Side-chain replacements in a minibinder against a GspH domain-containing protein

The surface covered by the binder comprised one face of a helix, with neighbouring strands and loops, in a general secretion pathway GspH domain-containing protein from Oceanospirillaceae. All structures were computed, and every verdict on binding came from a predicted interface rather than a measurement.

Target sequence, possibly one domain of the protein: MSLVVMGILFTGGYTALRNYTPNEDVRLMAHQLQSSLLMTRSEAVKRNEDVFMIPSTEGYTGGWAISSNENRSFEDCIDSSPEDDCLYVFQNDRPVKLSGLSGDVKYNRQGRIPLTTSDIEIVICDKDESSYVTKRTIQVSSNGFPKIISEGNCEP

Starting binder, 88 residues: DISEEEFEEAAEDFKTTLKITKEMYKQLIKKNGSKKKEKEYFIEIIYDIFMFQLELIKELAEKNGNYEEAFEAIEETKELFLEIIEKI

Binder helix 1 ran along target H31, S35 and M39 and reached the strand bearing Y88. Helix 2 faced target L38, S42 and K46 and the segment from F145 to K147. Each variant was made from, and compared with, the best design so far, called the template.

1. I20E placed an acid in helix 1, where the isoleucine had rested against target H31 and Q32. Predicted affinity was essentially unchanged, and the template was kept. The glutamate still touched H31 but not Q32, while binder Y25 lost target M39 and E43, and binder Q27 lost its hydrogen bond to target V89. Position 20 apparently did not require a hydrophobic side chain.

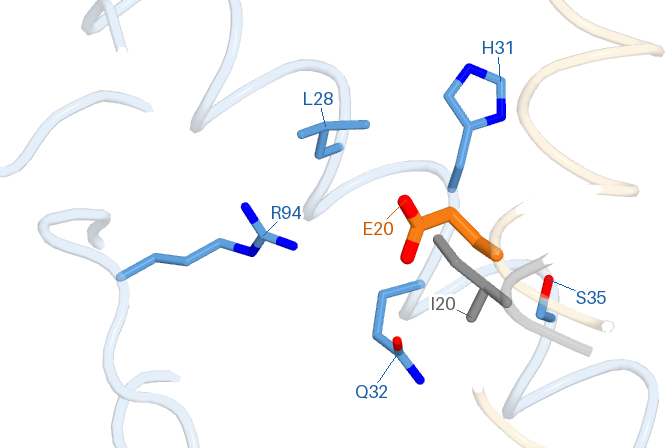
The I20E site with target L28, H31, Q32, S35 and R94; in all close-ups the old side chain is gray, the new one orange and the target's residues blue. The close-ups each come from a single predicted structure, whose polar contacts are dashed; a bond that most other predictions lack is treated as absent in the text.

2. T21L+K31F replaced two polar residues of helix 1. T21 had hydrogen-bonded to target S35, and K31 to the backbone of target E83 and C86. The modelled interaction got weaker, and the variant was set aside. Its placement on the target was too uncertain for contacts to be read. Neither new side chain can form those hydrogen bonds, a plausible cause, although the two effects could not be separated.

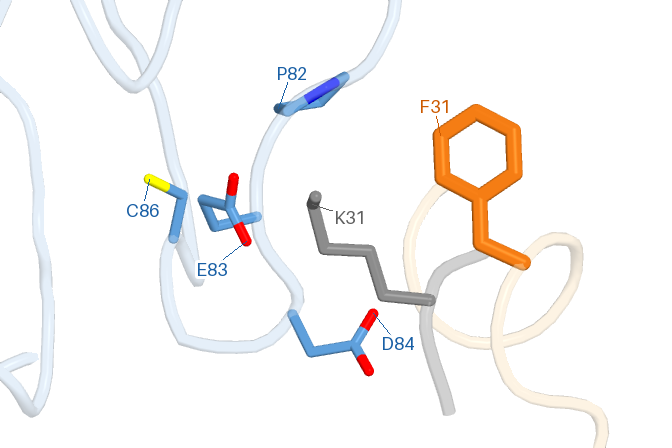
K31F, overlaid on the template's pose, with target P82, E83, D84 and C86.

3. E12K reversed the charge of a helix 1 residue that had only grazed target R27. Predicted affinity stayed level, so the template remained. No reliable binding pose emerged for this variant, leaving the lysine's contacts unknown. The result suggested, tentatively, that the acid contributed little.

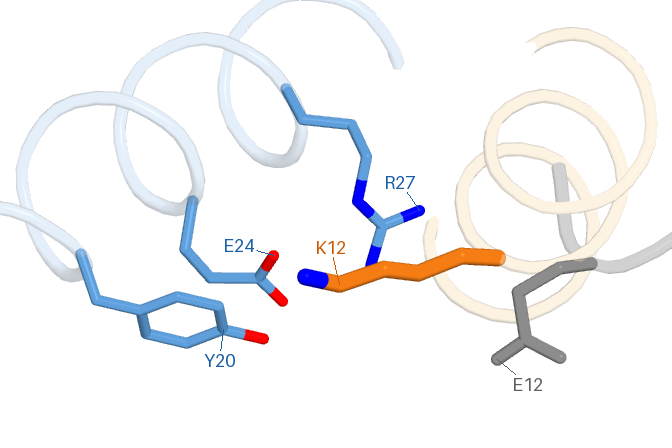
E12K, overlaid on the template's pose, with target Y20, E24 and R27.

4. M24L altered a helix 1 methionine nestled among target S35, S36, M39 and Y88. The modelled interaction held steady, and the replacement was not adopted. Leucine kept S35, M39 and Y88 but not S36. Elsewhere, binder D13 gained a salt bridge with target R136, while binder Y25 and Q27 lost the same contacts as in variant 1. An aliphatic side chain of similar size seemed an adequate substitute.

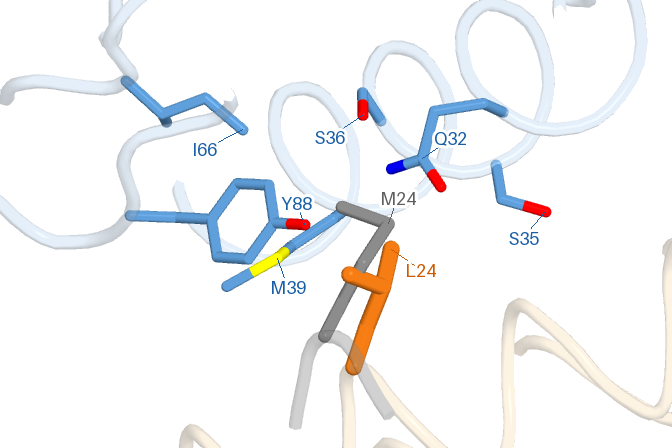
M24L with target Q32, S35, S36, M39, I66 and Y88.

5. F52L removed an aromatic ring from helix 2 that had lain against target F145, P146 and K147. Predicted affinity rose sharply, and this variant became the template. The leucine touched target L38 and F145, and binder I45 now reached target M39. The smaller side chain may have let helix 2 settle more comfortably against the hydrophobic patch formed by L38 and M39.

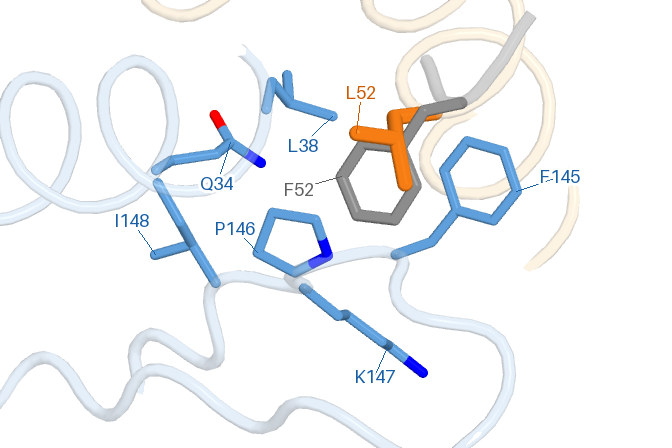
F52L with target Q34, L38, F145, P146, K147 and I148.

6. T16I+E44Q changed a residue in each helix. T16 had hydrogen-bonded to target R27 and touched both R27 and H31, while E44 had leaned on target K46. There was no appreciable change in predicted affinity, and neither replacement was kept. I16 preserved the packing without the hydrogen bond, Q44 only brushed target S42, and binder E9 gained a backbone hydrogen bond with R27. Unless opposing effects cancelled, neither the hydroxyl nor the negative charge was essential.

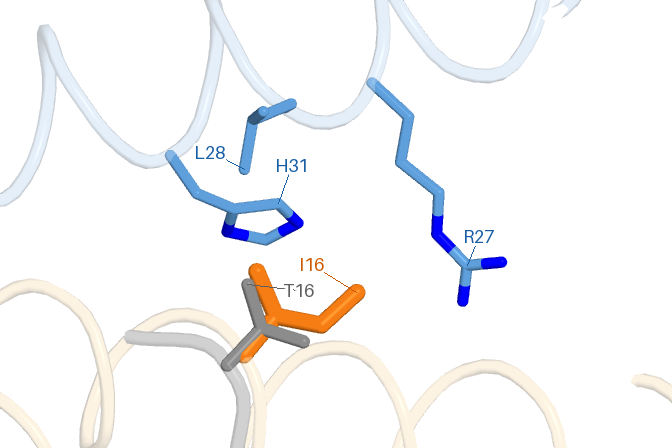
T16I with target R27, L28 and H31.

7. T21S+D48Q shortened the threonine bonded to target S35 and neutralized the helix 2 aspartate that had formed a salt bridge with target R41. Predicted affinity fell, and the template stood. S21 kept the bond to S35, whereas Q48 exchanged the salt bridge for contact with target L38 and a hydrogen bond to S42. Binder T17 also lost its bond to target Q34. The missing charge pair was a likely cause, but the loss of the threonine methyl group could have contributed.

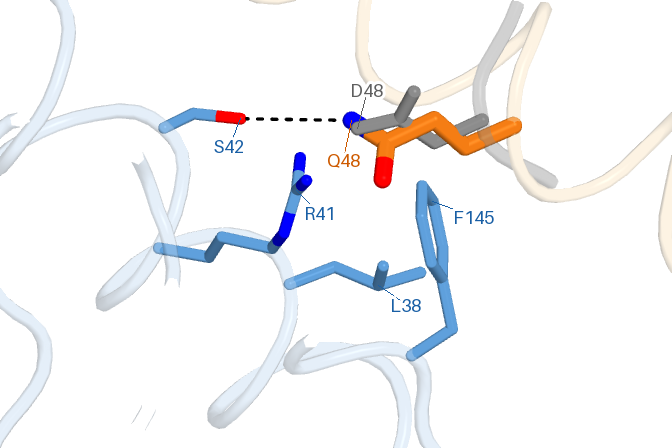
D48Q with target L38, R41, S42 and F145.

8. Q27I replaced a helix 1 glutamine that had touched target Y88 and hydrogen-bonded to the backbone of V89. The modelled interaction was about as strong as before, and the variant went no further. Isoleucine retained only Y88. Binder I20 gained contact with target S35, while binder K31, E44 and I45 each gave up some packing. The bond to V89 appeared dispensable.

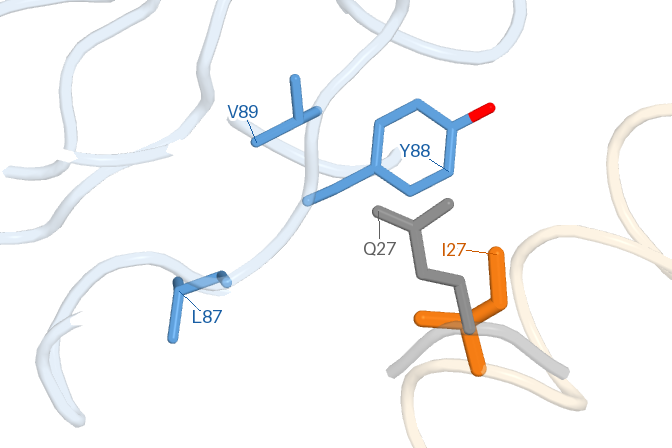
Q27I with target L87, Y88 and V89.

9. M24F+D48S put a ring in place of the methionine among target S35, S36, M39 and Y88, and a serine in place of the aspartate paired with target R41. The modelled interaction became much weaker, and the variant was discarded. It could not be positioned with confidence. Serine cannot supply the salt bridge, and a rigid phenylalanine might crowd a site that accepted methionine and leucine, but the share of each was unresolved.

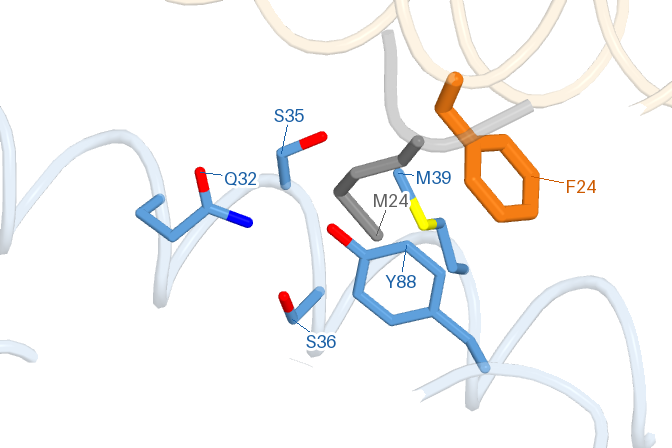
M24F with target Q32, S35, S36, M39 and Y88.

10. E44K reversed the charge on the helix 2 glutamate that had rested against target K46. Predicted affinity hardly moved, and the template was retained. The lysine found no lasting partner on the target. Binder E38 instead formed a salt bridge with K46, while also approaching the similarly charged target E43. As in variant 6, an acid at position 44 seemed unnecessary.

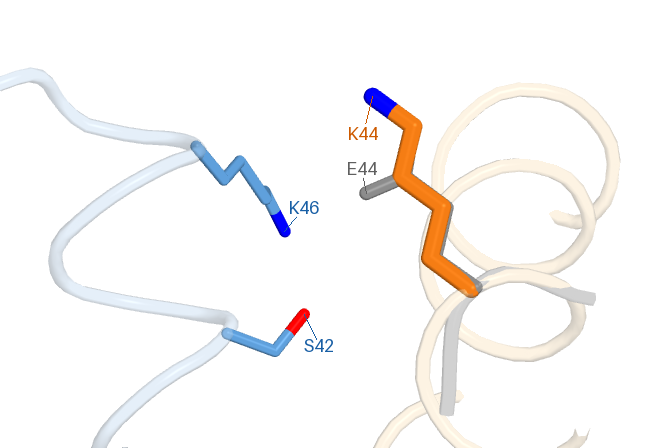
E44K with target S42 and K46.

11. T17N exchanged a helix 1 threonine, hydrogen-bonded to target H31 and Q34, for another polar residue. The result was a fall in predicted affinity, and T17 was kept. Asparagine formed hydrogen bonds to the same partners and also lay against H31. With only small shifts elsewhere, including lost packing between binder K31 and target C86, the contacts did not explain the decline.

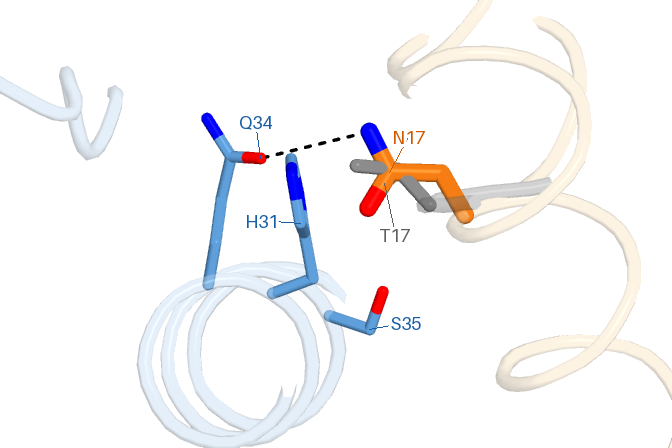
T17N with target H31, Q34 and S35.

12. D48Y replaced only the aspartate paired with target R41. The modelled interaction weakened, leaving the template in place. Tyrosine lay against target F145 with no salt bridge, and binder I45 lost target M39. New salt bridges from binder D13 to target R136 and binder E38 to target K46 did not make up the difference. Together with variants 7 and 9, this pointed to a preference for a negative charge opposite R41, although the ring's bulk may also have mattered.

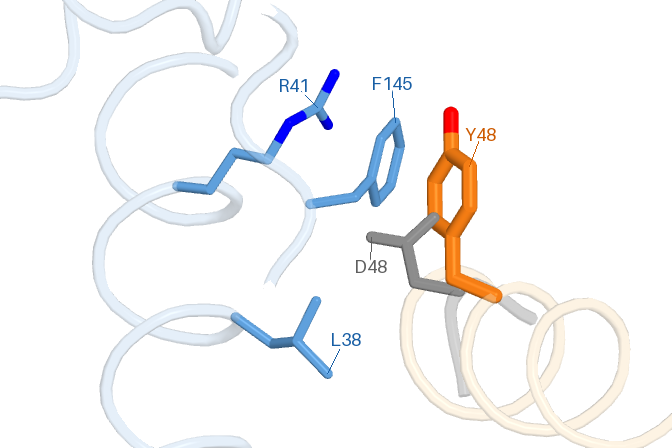
D48Y with target L38, R41 and F145.

13. Y41V shortened a helix 2 residue that had rested on target K46. A large rise in predicted affinity followed, and the variant, carrying F52L+Y41V, became the template. Valine touched both target E43 and K46. Binder E44 gained a hydrogen bond to target S42 and binder D48 reached target L38, although hydrogen bonds from binder D13 to target H31 and binder T17 to target Q34 disappeared. As at position 52, removing a ring probably allowed helix 2 to fit more snugly.

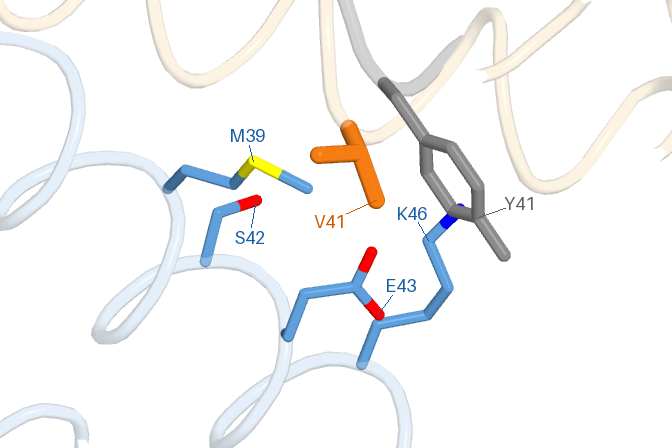
Y41V with target M39, S42, E43 and K46.

14. E12G+T17P changed the glutamate that skimmed target R27 and the threonine still hydrogen-bonded to target H31. Predicted affinity dropped, and both replacements were rejected. Glycine made no persistent contact, and proline touched H31 without a hydrogen bond. Binder D13 lost its packing against H31, and the salt bridge from binder D48 to target R41 broke, though binder K63 gained one with target E151. Glycine and proline both tend to destabilize helices, so either might have disturbed helix 1.

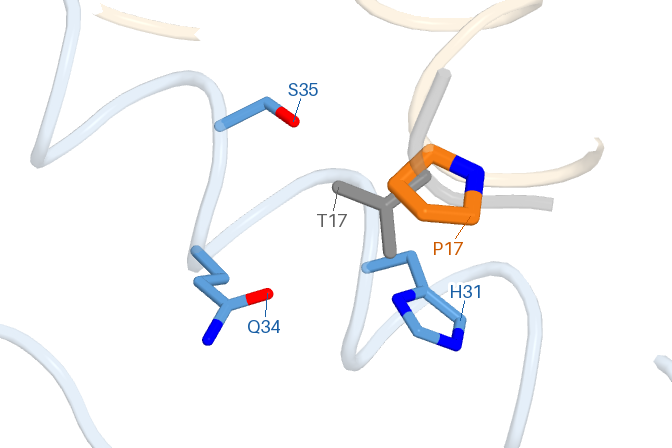
T17P with target H31, Q34 and S35.

15. L28S+E44Q replaced a helix 1 leucine lying against target M39 and the glutamate now hydrogen-bonded to target S42. The modelled interaction grew stronger, and this variant became the template. S28 made only glancing contact with M39, which binder F42 now touched. Q44 rested against S42, and binder V41 gained a backbone hydrogen bond with that serine, although binder E38 came near the like-charged target E43. A smaller residue at position 28 may have made room for helix 2. However, neither replacement was tested alone, and E44Q had shown no benefit alongside T16I on an earlier template.

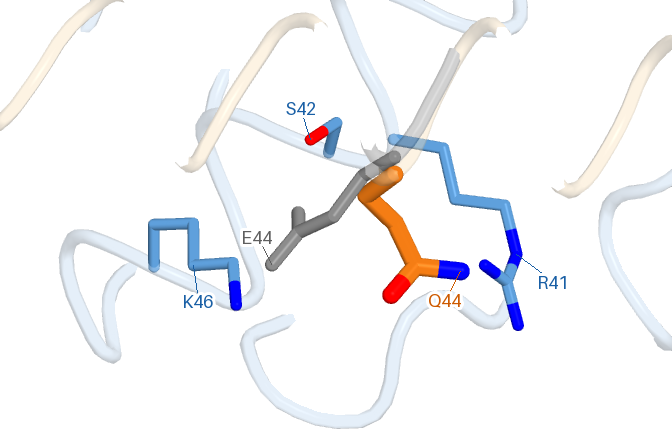
E44Q with target R41, S42 and K46.

The best design overall carried L28S+Y41V+E44Q+F52L. Its predicted affinity was far above that of the starting binder, and its interface was modelled with confidence.

Final sequence: DISEEEFEEAAEDFKTTLKITKEMYKQSIKKNGSKKKEKEVFIQIIYDIFMLQLELIKELAEKNGNYEEAFEAIEETKELFLEIIEKI

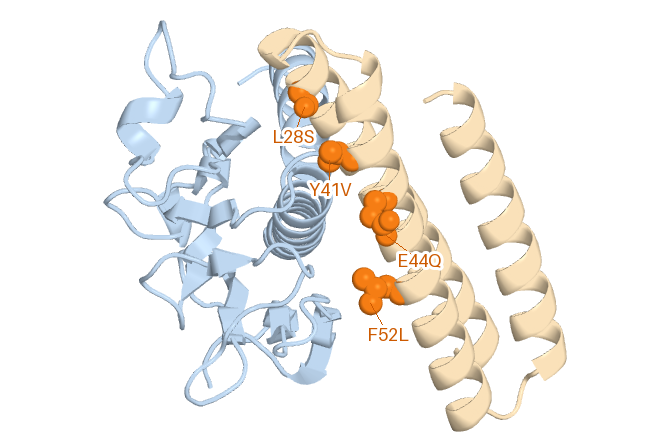
The whole final complex, with the target in pale blue, the binder in pale orange and the side chains that differ from the start as orange spheres.

The predictions favored a binder with compact side chains along helix 2. The largest gains came from replacing aromatic residues with valine at position 41, facing target E43 and K46, and leucine at position 52, near target L38 and F145. L52 was not among the final model's main contacts, so its benefit may have lain in relieving bulk. Binder F42, I45 and I49 covered the hydrophobic patch at target L38 and M39, and serine at position 28 was favored in combination with glutamine at 44. Aspartate at position 48, opposite target R41, was preferred in every comparison. Salt bridges from binder D13 to target R27 and binder E59 to target K147 also persisted, but were not tested directly.

On helix 1, the predictions favored threonine at position 17, beside target H31, and a medium-sized aliphatic residue at 24, against target M39 and Y88. Paired replacements gave weaker support for keeping T21 bonded to target S35 and K31 bonded to the backbone of target C86. Positions 16, 20, 27 and 44, and less certainly 12, tolerated changes in polarity or charge. The changes to avoid, by these predictions, were restoring rings at 41 or 52, removing the acid at 48 and, on evidence from pairs alone, introducing a ring at 24 or helix-breaking residues into helix 1.